The target is the type IV pilus assembly protein PilZ from Desulfovibrionaceae, possibly just one domain of it.

Target sequence: MTCPSESRFDGGERRAHPRLFLKAYGFEHFCVLRLEPEGERHKARLVDISRGGARCRMVEHAKQRIVPPRRVLFESDMVCDNVPLTGISCDVRWTRDGEIGIEFHEPLSVGIAELQRMLSA

Starting antibody Fv, numbered sequentially along each chain: VH: QVQLVESGGGVVQPGRSLRLSCAASGFTFSRYYMHWVRQAPGKGLEWVAVMRLSESMKDYVDSVKGRFTISRDNSKNTLYLQMNRLRAEDTAVYYCARNGDKALIDGRRRRTNELAVWGQGTTVTVSS VL: DIQMTQSPSSLSASVGDRVTITCRASQGIDNELGWYQQKPGKAPKRLIYAASYLDSGVPSRFSGSGSGTEFTLTISSVQPEDFVTYYCLQTYSTTWTFGGGTKVEIK

Backbone model:
Amino acid sequence: MTCPSESRFDGGERRAHPRLFLKAYGFEHFCVLRLEPEGERHKARLVDISRGGARCRMVEHAKQRIVPPRRVLFESDMVCDNVPLTGISCDVRWTRDGEIGIEFHEPLSVGIAELQRMLSA
Amino acid sequence: QVQLVESGGGVVQPGRSLRLSCAASGFTFSRYYMHWVRQAPGKGLEWVAVMRLSESMKDYVDSVKGRFTISRDNSKNTLYLQMNRLRAEDTAVYYCARNGDKALIDGRRRRTNELAVWGQGTTVTVSS
Amino acid sequence: DIQMTQSPSSLSASVGDRVTITCRASQGIDNELGWYQQKPGKAPKRLIYAASYLDSGVPSRFSGSGSGTEFTLTISSVQPEDFVTYYCLQTYSTTWTFGGGTKVEIK
């Protein structure tokens, strides 16, 4: 499987991004949400992902609730050709029942088919 | 065949440093999580650290945070544990371990995190 | 941190007995639990992954069950080579925890 090395999506235009639900495909992946500017790490399991955002379930109970909107960096173990999908600027849009919804500032450079392949690798 | 071989153990005084190495063979090293697990004499197993696939994705047991650093060199198929400011309580056999292969679990294919491959261990003794 | 309480810490059995070992997690961990066997002087060996899946080459007398917080390793008819130590391991969180171990001794 070959991963794109450059962004192929350059639109600022709104459009729907299909979501991959990890449980439906049997995928298990961790992610980290790094608060800015503090750098505090919040570890989570990835629940679903699209080119535009992700839903994460917190693994460790945070003592202070994260109040949206909040800027974070998304870090993950999703890897294509040994290049991790990480360091991605996002906003926390909502929190609910130990889950966090994030929106990437820019759509991911990989498409949904590539995301599925990365998650299945 | 899949193999992990630890080295670098020894006897050191408290406050000193050691670096452990784990040479891996028989699998695509860069695609697996790698771990250190230790066992003090006559005691149970204690998980120490994990090195996942990216530099930011590593974690440690609390008792070694700030003193131990896990790292990997994928070009040499080698996992490392840099142990600084060693204490008597760090005395143990240190095992290198690798996570399991992907498997169908409840009808879904996923990475198995349960440690499947183990080295023979290397002994670290910290004594005055 | 997720604590794993393994019981009993030791037990005695005769060859042929049914042996049951329990691990209890301090929070739900789905099925993210492994069982390990360790002979003296040797590295641990995985027996069970994902709570109930038997690893390749492990005798069918070994079985695992449970989900959530309560997990059981069962040896249906213990054999002479089974009188060794057993551990559970939770792999649900990003920092992992072994149970305290169970030494199975010959009666």
């Amino acid at each position: 499987m070959t991963c794109p090395s450059e962004s192929r999506f350059d639109g600022g235009e709104r459009r729907a991004h299909p979501r991959l639900f990890l449980k439906a495909y049997g995928f298990e992946h961790f992610c980290v949400l790094r608060l800015e500017p503090e750098g505090e790490r919040h570890k989570a399991r990835l629940v679903d992902i699209s080119r535009g955002g992700a839903r994460c379930r917190m693994v460790e109970h945070a003592k202070q609730r994260i109040v949206p909107p909040r800027r974070v960096l998304f870090e993950s173990d999703m890897v294509c050709d040994n290049v991790p999908l990480t360091g991605i600027s996002c906003d926390v849009r909502w929190t609910r029942d130990g889950e966090i919804g994030i929106e990437f500032h820019e759509p991911l450079s990989v498409g949904i088919a590539e995301l599925q392949r990365m998650l299945s690798a | 065949q899949v193999q992990l071989v630890e080295s670098g153990g020894g006897v050191v005084q408290p406050g000193r440093s050691l670096r452990l190495s784990c040479a891996a063979s028989g699998f695509t090293f860069s695609r697996y999580y790698m771990h250190w697990v230790r066992q003090a004499p006559g005691k149970g197993l204690e998980w120490v650290a994990v090195m996942r696939l990216s530099e930011s994705m590593k974690d440690y047991v609390d008792s070694v945070k700030g003193r131990f650093t896990i790292s990997r060199d994928n070009s040499k198929n080698t996992l490392y544990l840099q142990m600084n400011r060693l204490r008597a309580e760090d005395t143990a056999v240190y095992y290198c371990a690798r996570n399991g292969d992907k498997a169908l679990i409840d009808g879904r294919r996923r990475r198995t995190n349960e440690l499947a491959v183990w080295g023979q261990g290397t002994t670290v003794t910290v004594s005055s | 941190d997720i604590q794993m309480t393994q019981s009993p810490s030791s037990l005695s059995a005769s060859v042929g007995d049914r042996v049951t070992i329990t691990c209890r997690a301090s929070q739900g961990i789905d099925n993210e639990l492994g069982w390990y066997q360790q002979k003296p002087g040797k590295a641990p060996k995985r027996l069970i992954y994902a709570a109930s899946y038997l690893d390749s080459g492990v005798p069918s007398r070994f079985s695992g069950s449970g989900s959530g917080t309560e997990f059981t390793l069962t040896i249906s008819s213990v054999q002479p080579e089974d009188f060794v130590t057993y551990y559970c391991l939770q792999t649900y969180s990003t920092t992992w925890t072994f149970g305290g171990g169970t030494k199975v001794e010959i009666k």

All structures and binding effects described here are computed, and none has been measured.

Trial 1, heavy-chain p.Leu53Tyr + p.Arg108Gln, ranks lower than the starting design, which remains the incumbent. In CDR-H2, Leu53 rests against target Val79 and hydrogen-bonds through its backbone to Asp77, while Arg108 in CDR-H3 reaches target Lys23 and Gly26. The variant cannot be placed reliably, so neither substitution can be singled out.

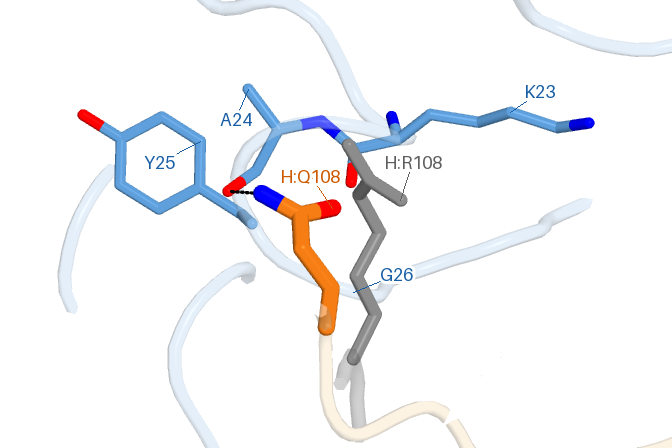
Heavy-chain p.Arg108Gln near target Lys23 to Gly26, with the old side chain gray, the new one orange and the target blue. Dashes in these pictures mark polar contacts in a single prediction; the text follows the consensus of the predictions, so the two can differ.

Trial 2, heavy-chain p.Arg110Lys + p.Asn113Glu, is predicted to bind much more tightly and becomes the incumbent. Lys110 keeps the arginine's contact with target Glu28. Asn113 has no consistent partner, whereas Glu113 grazes target Phe30 and Lys43, and heavy-chain Tyr33 now meets Phe30 too. An acid near Lys43 plausibly helps, though these modest changes hardly explain so large a gain.

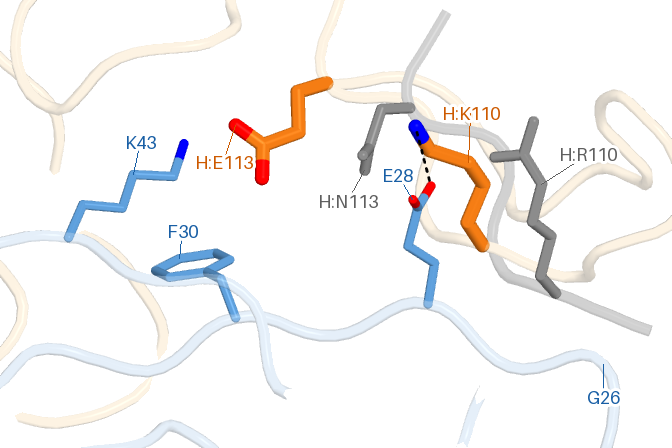
Heavy-chain p.Arg110Lys + p.Asn113Glu with target Glu28, Phe30 and Lys43.

Trial 3, heavy-chain p.Ser54Asp + light-chain p.Glu32Arg, is strongly disfavored by the calculation. The resulting pose is uncertain, but both substitutions risk repulsion. Ser54 hydrogen-bonds through its backbone to target Asp77, an awkward neighbor for another acid, and Glu32 in CDR-L1, though close to target Glu28, forms a salt bridge with Arg45.

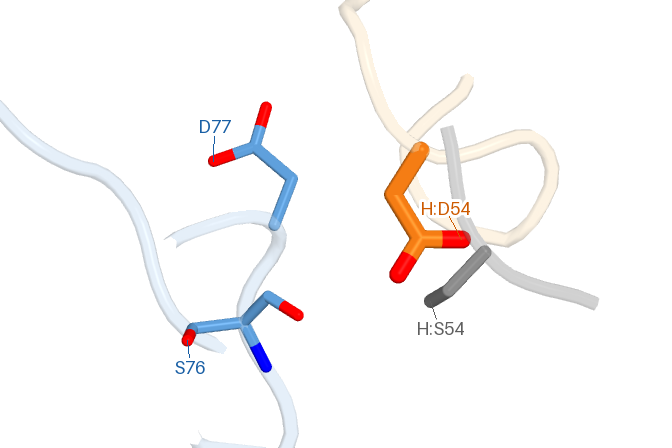
Heavy-chain p.Ser54Asp beside target Ser76 and Asp77.

Trial 4, heavy-chain p.Ser56Val + light-chain p.Thr94Pro, ranks far lower. In the incumbent, the Ser56 backbone bonds to target Arg41, and Thr94 in CDR-L3 skims target Arg41, Lys43 and Glu60. Branched valine or rigid proline could distort these loops, although no dependable model emerges to show it.

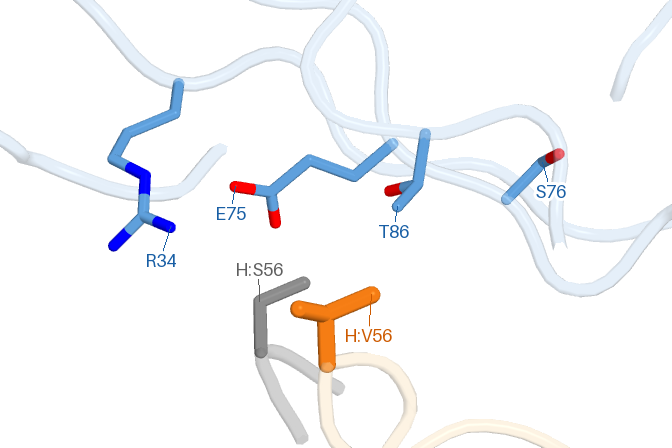
Heavy-chain p.Ser56Val with target Arg34, Glu75, Ser76 and Thr86.

Trial 5, heavy-chain p.Leu53Gln + p.Asp59Ile + p.Arg109Lys, is predicted to bind much more weakly, and its placement is unresolved. Isoleucine cannot replace the salt bridge from Asp59 to target Arg41, a likely cost. Leu53 and Arg109 hydrogen-bond to target Asp77 and Gly26, respectively, through backbone atoms that their replacements still have.

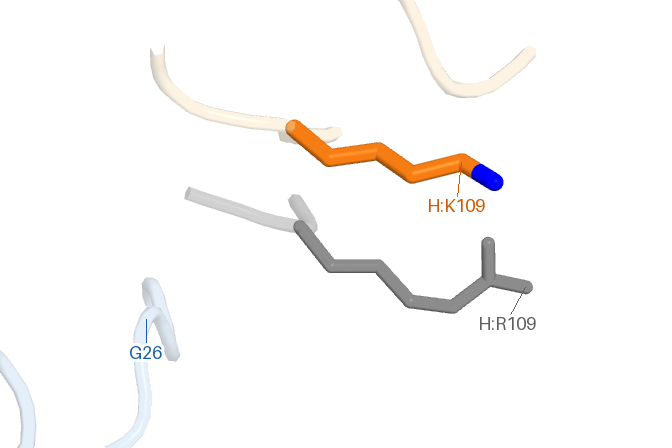
Heavy-chain p.Arg109Lys beside target Gly26.

Trial 6, heavy-chain p.Arg108Phe + light-chain p.Thr91Ser, ranks well below the incumbent. Arg108 lies along target Lys23 and Gly26 and pairs with Glu28, whereas phenylalanine only brushes Tyr25. The binder shifts, heavy-chain Arg109 loses its bond to Gly26, and Lys110 leaves Glu28 for Gly26. Light-chain position 91 stays marginal near target Lys43, so the disturbed CDR-H3 is the likelier cause.

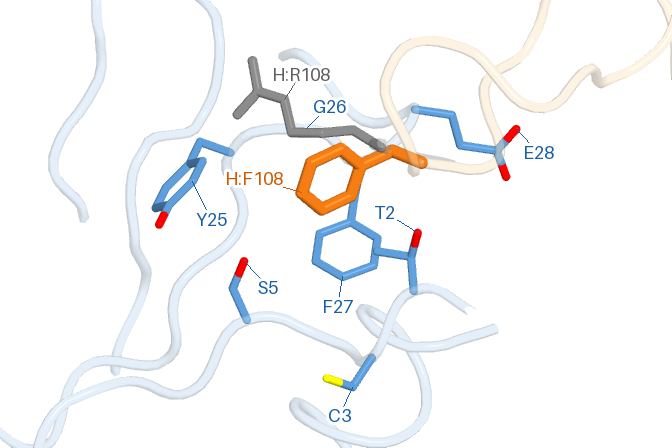
Heavy-chain p.Arg108Phe with target Tyr25 to Glu28 and residues near the target's N-terminus.

Trial 7, heavy-chain p.Met57Val + p.Arg108Ala, is heavily disfavored and yields no trustworthy pose. Met57 spreads across target Phe30, Val32 and Glu75 to Asp77, a patch that valine is probably too short to cover. Alanine likewise gives up the reach and charge that Arg108 offers the target loop around Glu28.

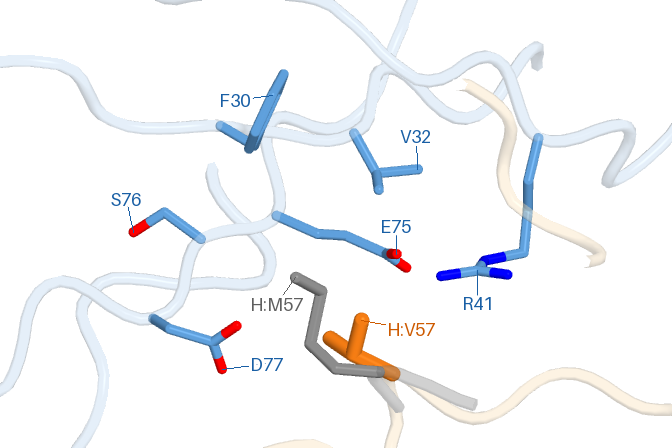
Heavy-chain p.Met57Val among target Phe30, Val32, Arg41 and Glu75 to Asp77.

Trial 8, heavy-chain p.Gly107Phe + light-chain p.Ser93Pro, also ranks far lower. Gly107 lightly touches target Gly26, but phenylalanine finds no lasting partner. Pro93 trades the serine's hydrogen bond to target Glu60 for contacts with Val32, Arg41 and Lys43 in a shifted pose. Heavy-chain Tyr33 and Met57 lose target Phe30 and Val32, respectively, which may outweigh the new contacts.

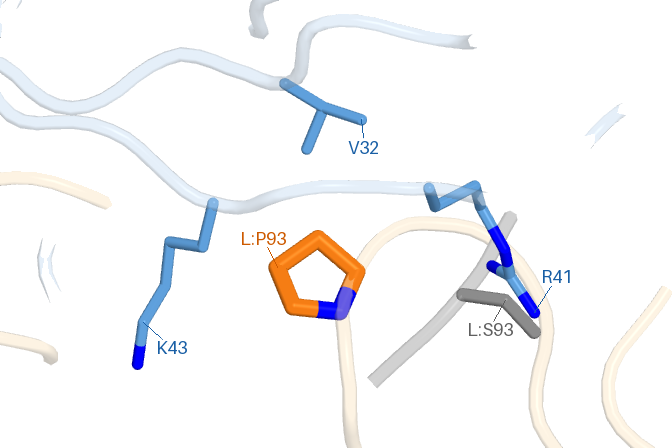
Light-chain p.Ser93Pro with target Val32, Arg41 and Lys43, the old binder superposed on the new pose.

Trial 9, heavy-chain p.Leu53Pro + p.Lys58Ser + light-chain p.Glu32Met, is expected to bind far more weakly. With no clear pose, the reasons are conjectural. Proline may distort the backbone that bonds to target Asp77, and methionine forfeits the salt bridge to target Arg45. The bond from Lys58 to target Arg41 uses the backbone and could survive.

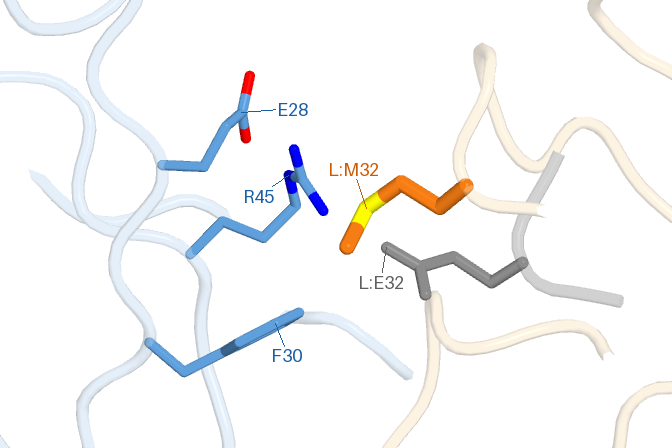
Light-chain p.Glu32Met near target Glu28, Phe30 and Arg45.

Trial 10, light-chain p.Ser93Lys + p.Thr94Asp, is sharply disfavored. Ser93 hydrogen-bonds to target Glu60, and Thr94 lies near target Arg41, Lys43 and Glu60. The new charges look largely complementary, yet the variant has no well-defined position, and the old contacts do not explain why.

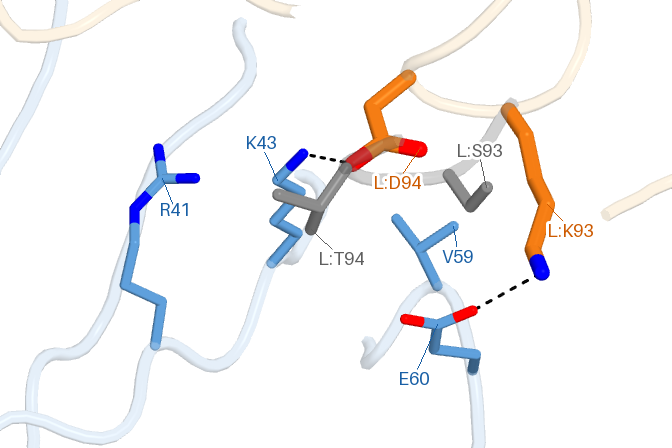
Light-chain p.Ser93Lys + p.Thr94Asp with target Arg41, Lys43, Val59 and Glu60.

Trial 11, heavy-chain p.Leu53Met + light-chain p.Thr94His, ranks about level with the incumbent and is not kept. Met53 preserves the backbone bond to target Asp77 and adds Val79, while His94 leans on target Lys43 and bonds to Glu60. Heavy-chain Ser54 and Ser56 pick up target Pro84 and Thr86. Larger side chains evidently fit, but extra contacts alone bring no predicted gain.

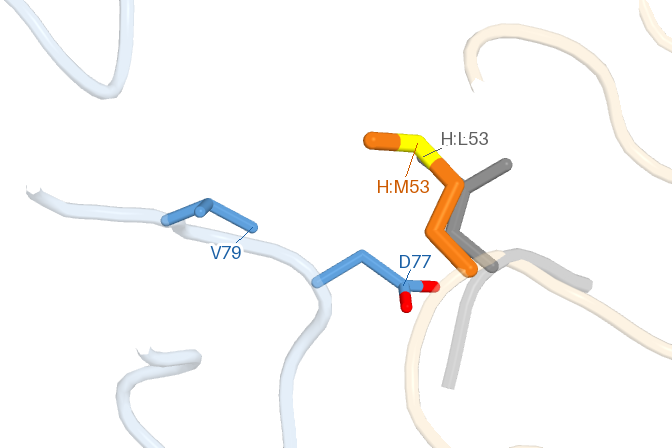
Heavy-chain p.Leu53Met beside target Asp77 and Val79.

Trial 12, heavy-chain p.Leu53Phe + light-chain p.Thr94Met, is predicted to bind more tightly and takes over as incumbent. Phe53 keeps the bond to target Asp77 and reaches Val79, while Met94 settles along the target strand from Arg41 to Lys43 that threonine only skimmed. Heavy-chain Ser54 gains target Pro84 and Ser56 gains Glu75 and Thr86, although Tyr33 loses Phe30. Fuller nonpolar packing is a reasonable explanation, but the credit cannot be divided.

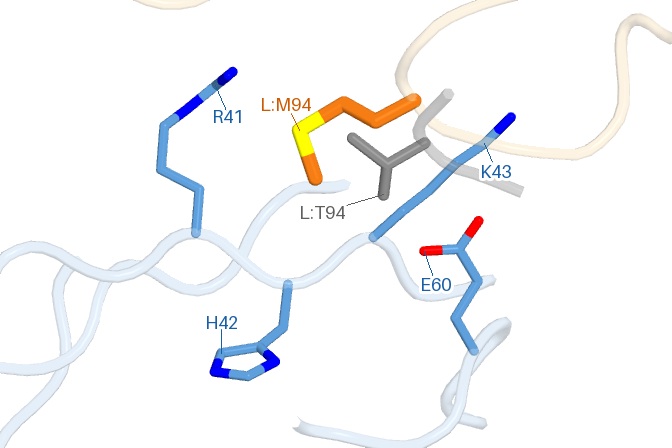
Light-chain p.Thr94Met with target Arg41, His42, Lys43 and Glu60.

Trial 13, heavy-chain p.Arg108Tyr + p.Lys110Glu, ranks much lower. Both original residues touch target Glu28, and Arg108 also bonds to the target's Phe27 backbone. The variant's geometry is unreliable, but removing two positive charges and adding an acid beside Glu28 is probably unfavorable.

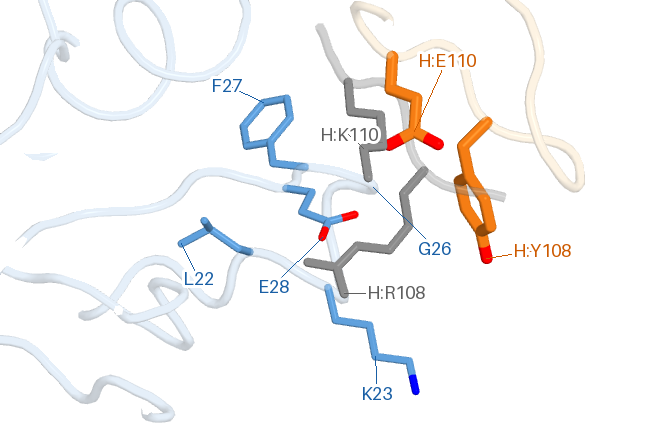
Heavy-chain p.Arg108Tyr + p.Lys110Glu superposed on the earlier pose, with target Leu22, Lys23 and Gly26 to Glu28.

Trial 14, heavy-chain p.Tyr33Phe + light-chain p.Ser93Lys, is strongly disfavored. Phe33 in CDR-H1 still contacts target Asp77, and Lys93 turns a hydrogen bond to target Glu60 into a salt bridge. Heavy-chain Ser54 loses target Pro84, and Ser56 exchanges packing against Glu75 for a hydrogen bond. Little here explains the drop, though Lys93 also appears in trial 10.

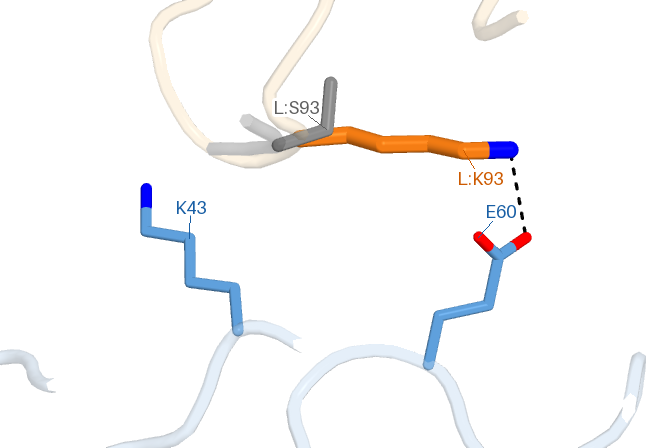
Light-chain p.Ser93Lys near target Lys43 and Glu60.

Trial 15, heavy-chain p.Arg108Gln + light-chain p.Ser93Gly, leaves predicted binding essentially unchanged, so the incumbent stays. Gln108 releases target Lys23 and Glu28 but retains Gly26 and the Phe27 backbone bond, suggesting that charge is dispensable here. Gly93 gives up target Glu60 and bonds to Lys43, while light-chain Met94 takes up Glu60 through its backbone. Heavy-chain Phe53 and Ser54 lose target Val79 and Pro84.

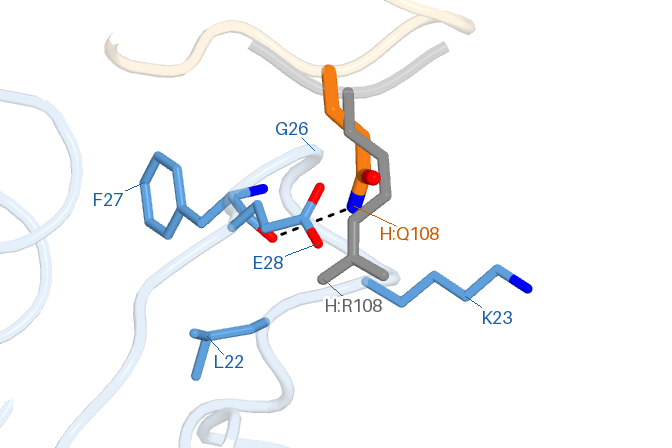
Heavy-chain p.Arg108Gln with target Leu22, Lys23 and Gly26 to Glu28.

Trial 16, heavy-chain p.Tyr33Trp + light-chain p.Tyr92Phe, ranks about the same and is set aside. Trp33 adds target Phe30 and a hydrogen bond to Asp77. Phe92 keeps target Lys43 and Val59 but loses the tyrosine's bond to the Val59 backbone. Heavy-chain Glu113 gains a salt bridge to Lys43, while CDR-H2 sheds some packing, so gains and losses may cancel.

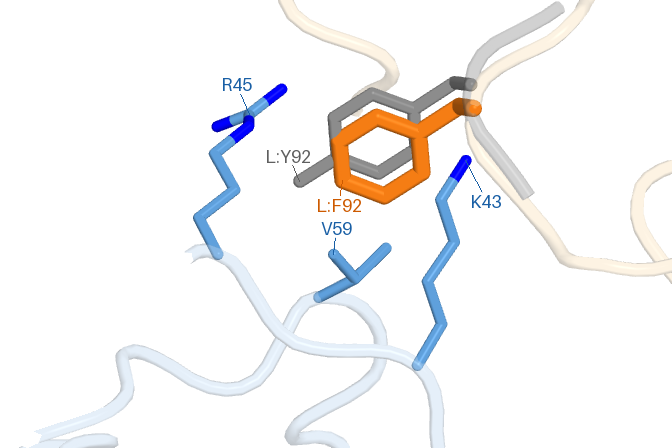
Light-chain p.Tyr92Phe with target Lys43, Arg45 and Val59.

Trial 17, heavy-chain p.Arg108Lys + p.Lys110Arg + light-chain p.Trp96Asp, is favored by the calculation and becomes the incumbent. Lys108 moves its hydrogen bond from the target's Phe27 backbone to that of Ala24 and lies against Tyr25 and Gly26, while the restored Arg110 holds Glu28. Neither Trp96 nor Asp96 makes steady contact, so any effect there is presumably indirect. Heavy-chain Arg52 and Asp59 gain salt bridges to target Asp77 and Lys43, respectively, which may outweigh lost hydrogen bonds to target Gly26, Thr86 and Ala121.

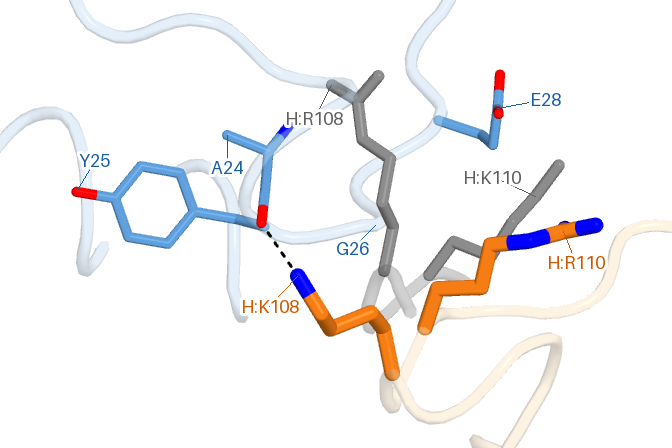
Heavy-chain p.Arg108Lys + p.Lys110Arg with target Ala24 to Gly26 and Glu28, the old binder superposed on the new pose.

This design is the best overall, with a confidently modelled interface and a rank far above the start. It carries heavy-chain p.Leu53Phe + p.Arg108Lys + p.Asn113Glu and light-chain p.Thr94Met + p.Trp96Asp.

Final sequence: VH: QVQLVESGGGVVQPGRSLRLSCAASGFTFSRYYMHWVRQAPGKGLEWVAVMRFSESMKDYVDSVKGRFTISRDNSKNTLYLQMNRLRAEDTAVYYCARNGDKALIDGKRRRTEELAVWGQGTTVTVSS VL: DIQMTQSPSSLSASVGDRVTITCRASQGIDNELGWYQQKPGKAPKRLIYAASYLDSGVPSRFSGSGSGTEFTLTISSVQPEDFVTYYCLQTYSMTDTFGGGTKVEIK

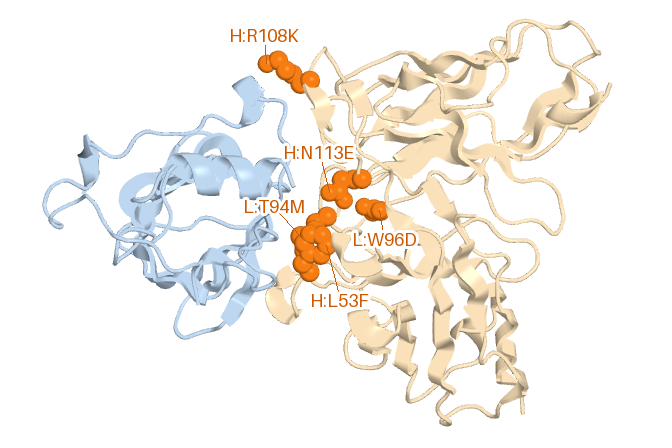
The final complex, target pale blue and binder pale orange, with side chains that differ from the start as orange spheres.

The predictions favor nonpolar packing surrounded by matched charges, although no substitution is tested alone. Heavy-chain Met57 and light-chain Met94 supply long, flexible side chains over target Phe30 and Val32, while heavy-chain Phe53 covers Val79. Target Asp77 takes an aromatic at heavy-chain 33 and a salt bridge from Arg52. Target Arg41 and Lys43 appear to want an acid at heavy-chain 59, and Arg45 one at light-chain 32, with heavy-chain Glu113 retained near Phe30. The target loop from Ala24 to Glu28 suits a long hydrogen-bond donor at heavy-chain 108 and a basic residue at 110.

The calculation disfavors variants that remove those acids, shorten Met57, put an aromatic or alanine at heavy-chain 108, or add an acid beside target Asp77 or Glu28. Prolines in the contacting loops and lysine at light-chain 93, where small residues are tolerated, also look best avoided.